# Designing a minibinder against archease

The target is a bacterial archease, a member of a protein family that assists RNA ligation.

Target sequence: MEKKYEVLPTTADVGLIAYGEDLITLFKNAAEGMFDLVAEMENVKPEKEEIVDITSPNLEELLVAWLNEMILLFDARWFLAKEYDITELSEKHLKAVVKGETYNAERHAIKTGIKGATYHKLEVKKMDGLWRAQVIFDV

The starting design is a helical minibinder of 75 residues: MDAAEQEIIKIFPEPIQELETEEEFQELLRRIREELKELLADASEEEVERKFEKLRKFFRRMFDGLMEYNARLAR

Modelled complex:
Amino acid sequence: MEKKYEVLPTTADVGLIAYGEDLITLFKNAAEGMFDLVAEMENVKPEKEEIVDITSPNLEELLVAWLNEMILLFDARWFLAKEYDITELSEKHLKAVVKGETYNAERHAIKTGIKGATYHKLEVKKMDGLWRAQVIFDV
Amino acid sequence: MDAAEQEIIKIFPEPIQELETEEEFQELLRRIREELKELLADASEEEVERKFEKLRKFFRRMFDGLMEYNARLAR
């Protein structure tokens, strides 16, 4: 069974290493891993949709923009993203339909807040047919 | 987040969504401190302040995110 992501130990912040057989899977797994840091995701239902359409100068910045868009939706609208339908993805553009729901005190528990995904030690590369990304979050 | 912090978070999602100004946000923080003090009536002032600082940082991010999101919609 392939690992989707793992937590990267740091002293002051929290990091994530995500994996994918392609870029779409990599971006989905990075977002899933990030939300597992934010909340207990078991009881989040994919009943509400949010549209994401972003551009960036390159792939690394696109990943950070993707994660920061998800953080903004949580911060602004309490949206907990559960499922990701990425319909367009290139090195400079991403379009997705993201499914989840608004925080519900009867079903959800918050674990930590994330201020943002950062460029610190940011890395996106393909090794031996597998995409790997490292992201450090400011918490 | 611990149980007391979760209880505060449960109370305030809707009130924060209605805020428009820094002054309104500061008033919300006073309410949060009052609720936390009631919830932790037997705790030391130092423990209450530590938990309040954690909640203040959490809600600051939420308010700032709301203001950014609303600004994007207005463009």

The site spans a target helix from E69 to R77, the loop residue W78 just beyond it, and nearby loop and strand residues, including Y103, I110, G113 and K115. The binder faces it with helices 1 and 3. All structures and outcomes here are a model's predictions, and none comes from a laboratory measurement.

Each mutant carries one swap and is compared with the template, the best design so far. Swaps always refer to the binder.

## The edges of the site

The swap R72Q is predicted to be harmful. Binder R72 forms a salt bridge with target E69, whereas glutamine only grazes target L72. A neutral amide cannot replace the charge pairing, which probably explains the loss.

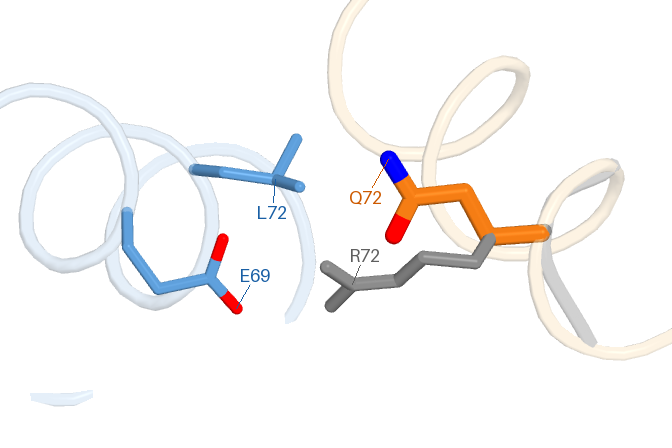
R72Q beside target E69 and L72, with the old side chain in gray, the new one in orange and target residues in blue. Here and below, any dashes link polar atoms that lie close in one sampled model; some don't hold up in repeat predictions, and the text doesn't count them.

With Q6L, predicted affinity falls. Binder Q6 rests against target A109 and hydrogen-bonds to the backbone of target I110. Leucine packs on I110 but cannot make that bond, and the contacts of binder I9 with target I110 and binder Y69 with target L72 also disappear. The exposed backbone seems to favor a polar partner.

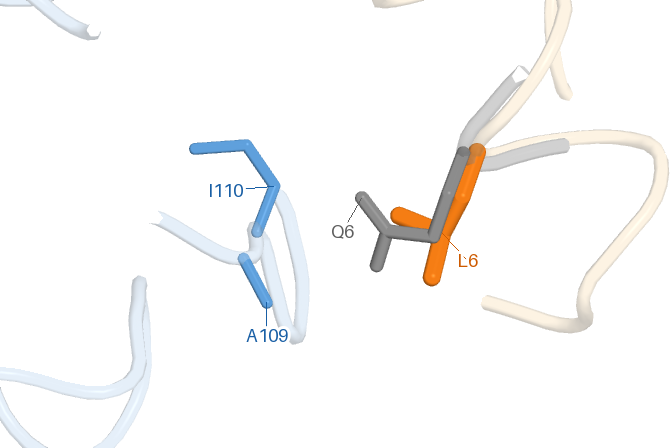
Q6L with target A109 and I110.

## Around target W78 and A76

F59W is predicted to be damaging. Both rings pack on target W78, but in the mutant, binder I16 loses its own contact with that residue. The larger indole may disturb how neighboring side chains share the surface.

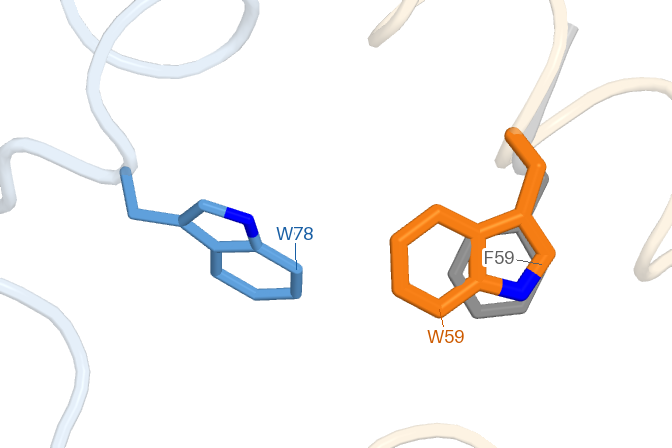
F59W next to target W78.

Predicted affinity decreases with L66Y. Binder L66 only skims target D75 and A76. Tyrosine packs on A76, but binder Y69 comes away from target L72, so the bulky ring may gain its contact at a neighbor's expense.

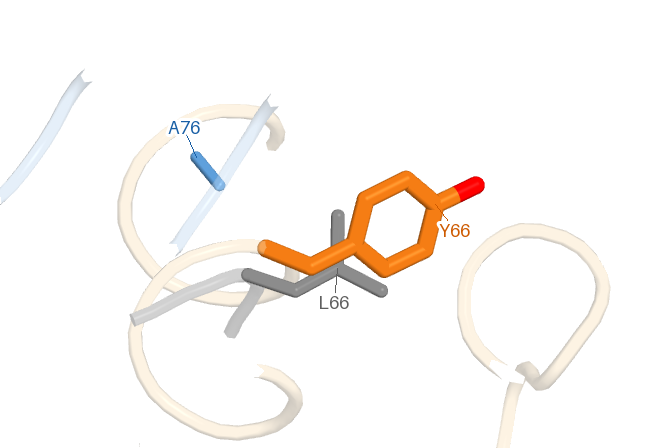
L66Y next to target A76.

I9P is predicted to be severely harmful. Binder I9 sits against target W78, Y103 and I110, and with proline the model cannot place the binder with confidence. Proline lacks isoleucine's hydrophobic reach and has no backbone NH to hydrogen-bond within helix 1. Either could be responsible.

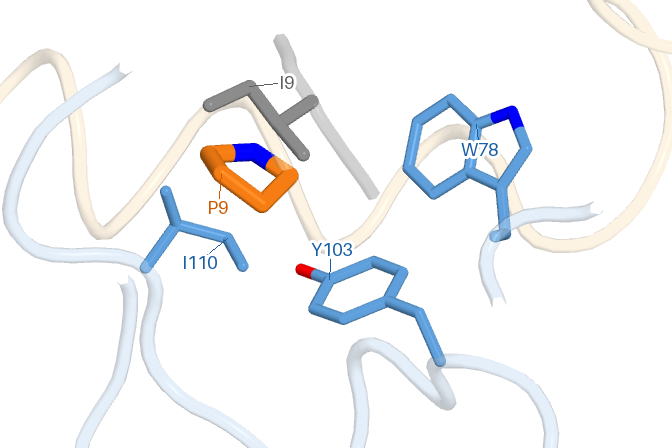
I9P with target W78, Y103 and I110.

## Helix 3 along the target helix

G65F makes predicted affinity fall steeply. Binder G65 lies close to target L72, D75 and A76 while hardly contacting them, and the mutant has no reliably modelled binding arrangement. The two helices probably approach too closely here to admit a ring.

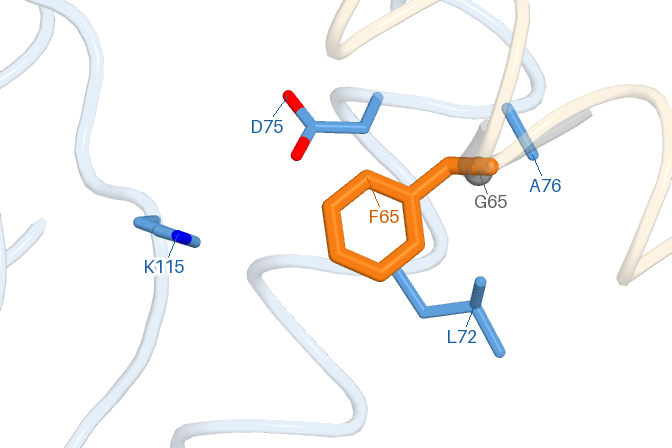
G65F among target L72, D75, A76 and K115.

M62K is predicted to be helpful. Binder M62 packs on target F74, D75 and W78. Lysine keeps that packing and adds a salt bridge to D75 and a hydrogen bond to the F74 backbone, although binder F58 loses touch with target G113. Its hydrocarbon stem appears to stand in for methionine while its charged tip satisfies nearby oxygens. This mutant becomes the template.

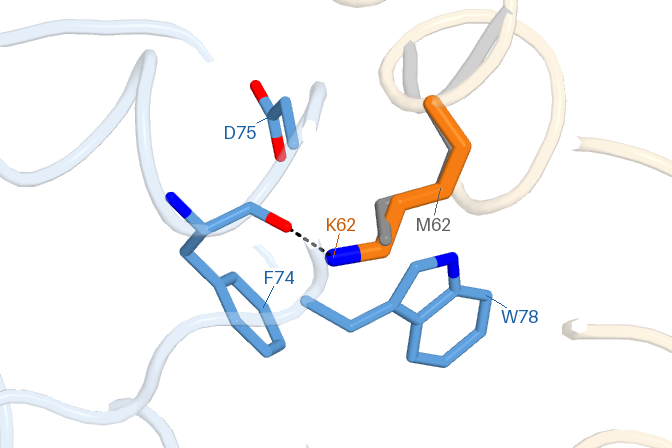
M62K with target F74, D75 and W78.

Predicted affinity decreases sharply with Y69T. Binder Y69 lies across target L72, A76 and R77, while threonine retains L72 and A76 but falls short of R77. That lost reach is a likely cause, and a β-branched residue is also less comfortable in a helix.

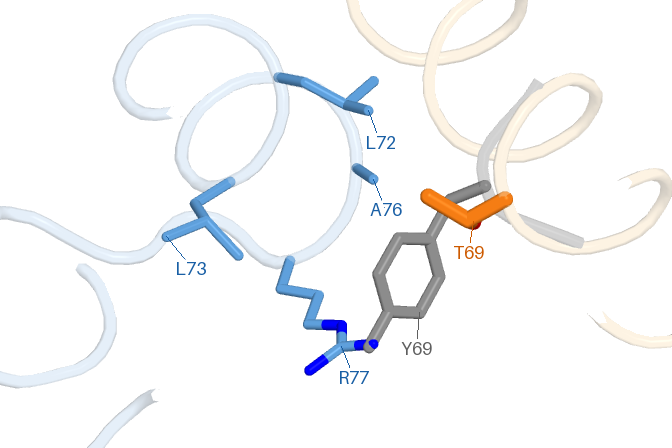
Y69T with target L72, L73, A76 and R77.

At the same position, Y69R is predicted to be damaging. Arginine packs on target A76 and R77 and finds a salt bridge with target E50. However, it gives up target L72 and brings a positive charge close to R77, a repulsion that plausibly outweighs the new ion pair.

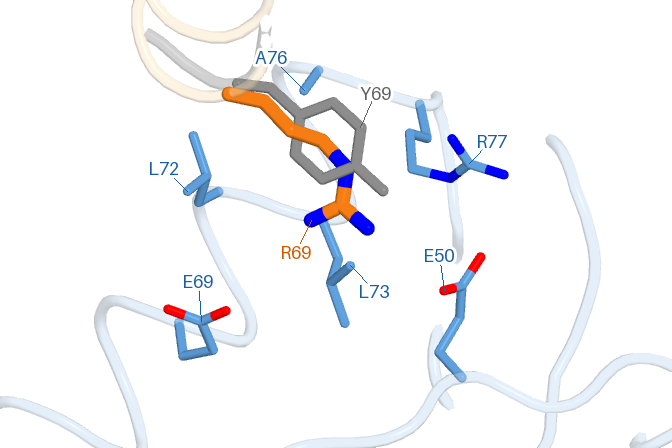
Y69R with target E50, E69, L72, L73, A76 and R77.

## The target segment from I110 to K115 and its neighbors

With R61M, predicted affinity rises. Binder R61 packs on target G113 and K115. Methionine keeps both and adds target I114, while binder F58 regains target G113. A flexible, uncharged chain probably suits this stretch because it can follow the surface without placing a positive charge beside a lysine. The template now carries M62K and R61M.

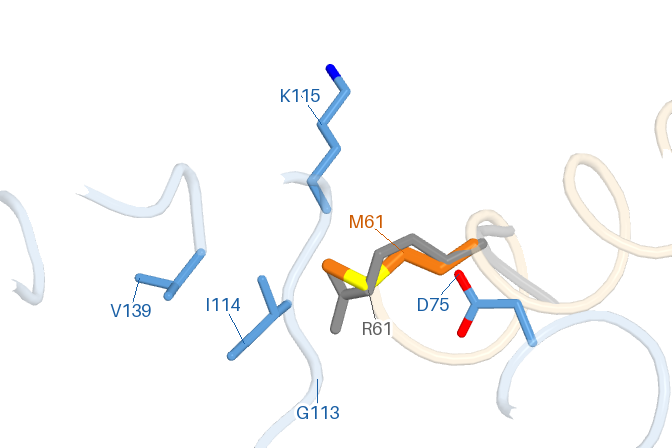
R61M with target D75, G113, I114, K115 and V139.

L66I is predicted to be harmless, with no clear gain. Leucine brushes target A76, and isoleucine settles against it more closely. Unlike tyrosine, it adds no bulk and costs no other contact, which may be why it is accommodated. The template keeps leucine.

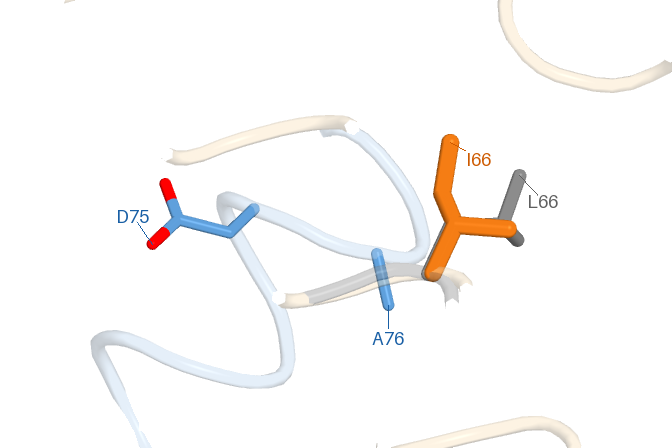
L66I beside target D75 and A76.

F58I is predicted to be highly damaging. The ring of binder F58 spans target F74, W78, I110 and G113, whereas isoleucine makes only a glancing contact with G113. The backbone hydrogen bond between binder M1 and target K111 also goes. Hydrophobicity alone seems insufficient here, since the shorter, branched chain leaves the ring's space unfilled.

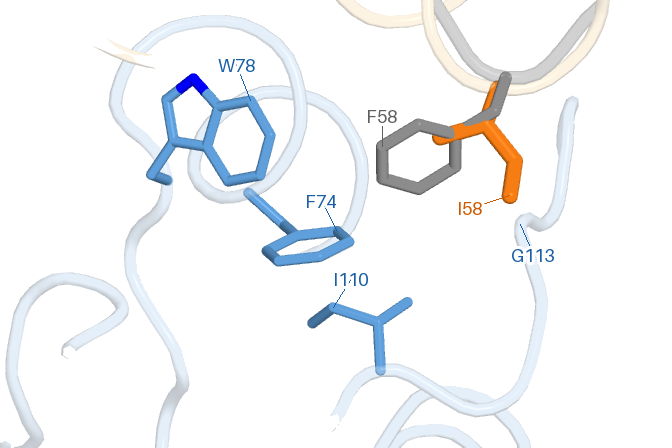
F58I with target F74, W78, I110 and G113.

## The aromatic patch and the flank of the target helix

P13A is predicted to be advantageous. Alanine packs on target W78 and Y103, just as proline does. Elsewhere, binder K10 gains a salt bridge with target E106 and binder Q17 packs on W78, while binder M1 loses its backbone bond to target K111. Replacing proline restores a backbone NH and may let helix 1 sit more favorably. P13A joins M62K and R61M in the template.

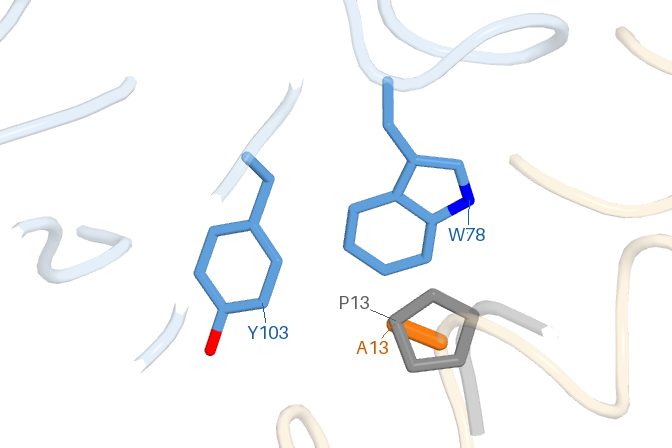
P13A against target W78 and Y103.

On this template, L66I leaves predicted affinity essentially unchanged. Isoleucine again turns a faint touch on target A76 into packing. The backbone of binder A13 gains a hydrogen bond to target W78, but binder I16 leaves W78 and binder K62 loses its salt bridge with target D75. These shifts may offset one another, and leucine stays.

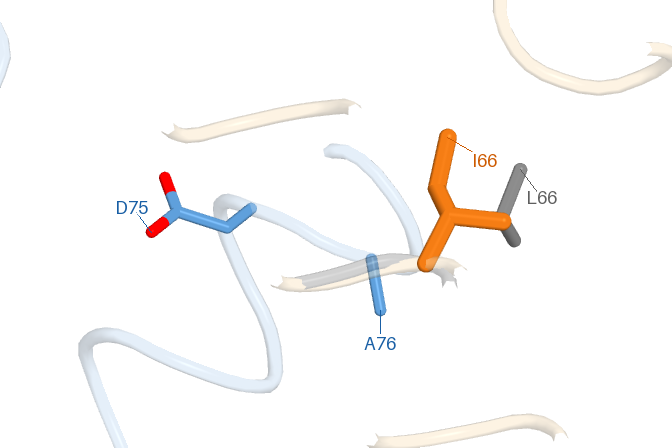
L66I with target D75 and A76.

E68A is predicted to be tolerated. Binder E68 packs on target L72, which alanine scarcely reaches, so this contact apparently contributes little. The template retains glutamate.

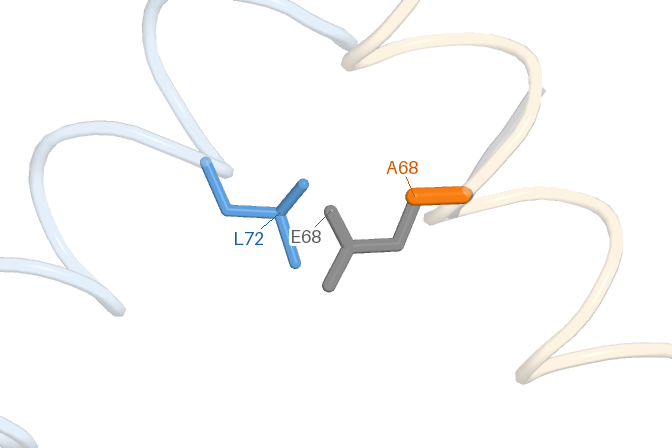
E68A next to target L72.

Predicted affinity holds steady with A13F, which is not carried forward. Phenylalanine meets the same target residues as alanine, W78 and Y103. Since small and large side chains fare alike, the earlier gain here probably owes more to removing proline than to side-chain size.

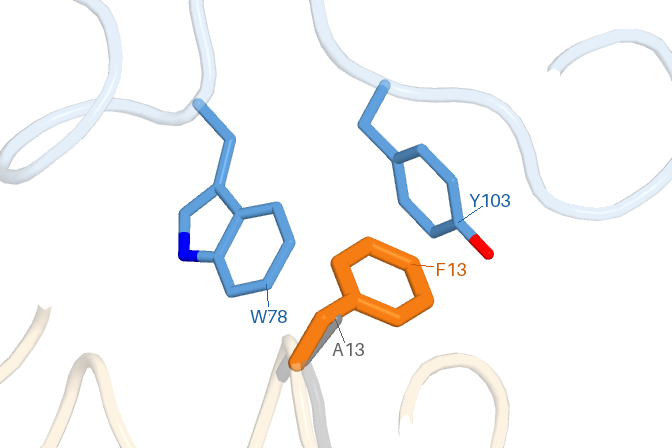
A13F against target W78 and Y103.

Q17N is predicted to be harmless. Binder Q17 packs on target W78, and the shorter asparagine hydrogen-bonds to it instead. The backbone of binder A13 also bonds to W78, while binder K62 loses its salt bridge to target D75. The exchange brings no net benefit, so glutamine remains.

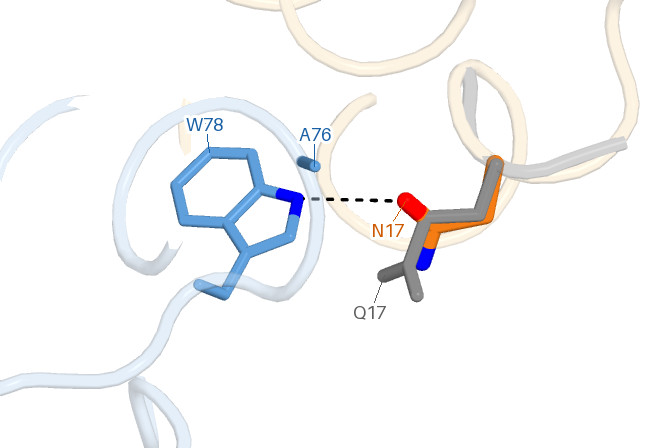
Q17N with target A76 and W78.

Q17R likewise makes little difference to predicted affinity and is not adopted. Arginine packs on target W78 as glutamine does, and its charge gains no partner. This position seems open to polar side chains of varied length.

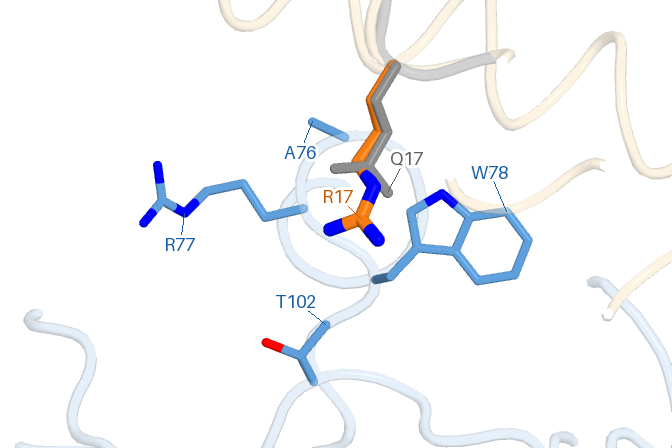
Q17R with target A76, R77, W78 and T102.

Y69E is predicted to be tolerated, though no better than the template, which keeps tyrosine. Glutamate gives up the ring's contact with target L72, but packs on target A76 and R77 and forms a salt bridge with R77. Binder R72 meanwhile takes up packing on target L72. Taken with the threonine and arginine mutants, this suggests that the position needs to reach R77 without repelling it.

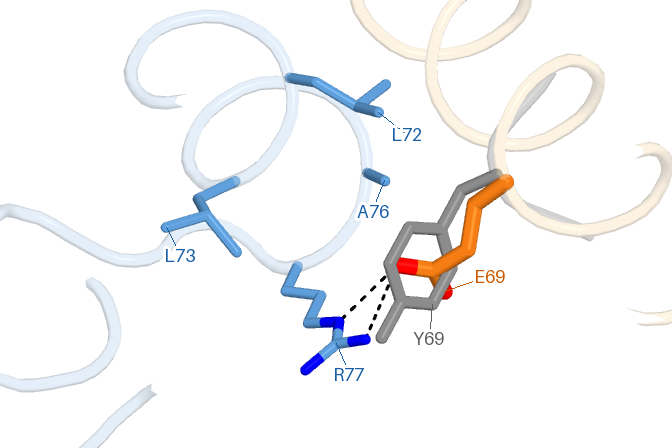
Y69E with target L72, L73, A76 and R77.

## What the target wants from a binder

The best design combines M62K, R61M and P13A. Its predicted affinity is far higher than that of the starting design, and its interface is modelled with confidence.

Its sequence is: MDAAEQEIIKIFAEPIQELETEEEFQELLRRIREELKELLADASEEEVERKFEKLRKFFRMKFDGLMEYNARLAR

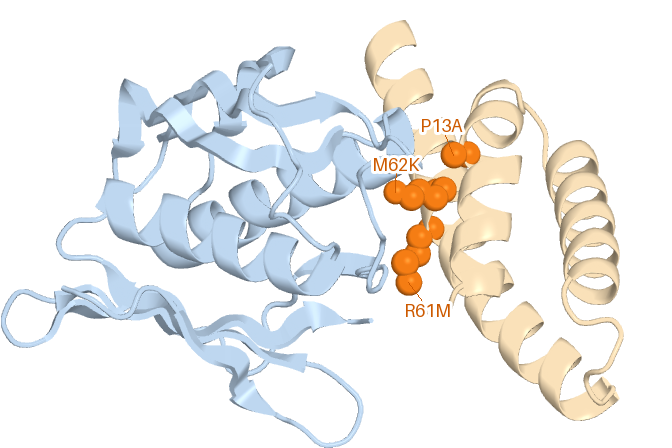
The whole final complex, with the target in pale blue, the binder in pale orange and the side chains that differ from the start as orange spheres.

The predictions favor a hydrophobic center built around target W78. Binder F58 supplies an aromatic ring that also reaches target F74 and I110, while binder I9 links W78 to target Y103 and I110. Nearby, binder position 59 does better with phenylalanine than tryptophan, and position 13 accepts alanine or phenylalanine.

Around that center, the favored side chains match the local chemistry. Binder K62 offers a long stem and a positive tip to target F74 and D75, and binder M61 lies uncharged along target G113 to K115. Binder Q6 hydrogen-bonds to the backbone of target I110, and binder R72 pairs with target E69. Binder position 69 does best with tyrosine or glutamate against target R77. Positions 17 and 68 of the binder appear more forgiving, and position 66 takes leucine or isoleucine.

On the binder, the predictions argue against proline at 9 or 13, bulky rings at 65 or 66, and shorter, branched replacements at 58 or 69. They also disfavor removing the polar partner at 6 or the charge at 72, and placing arginine at 61 or 69, beside the target's own positive K115 and R77.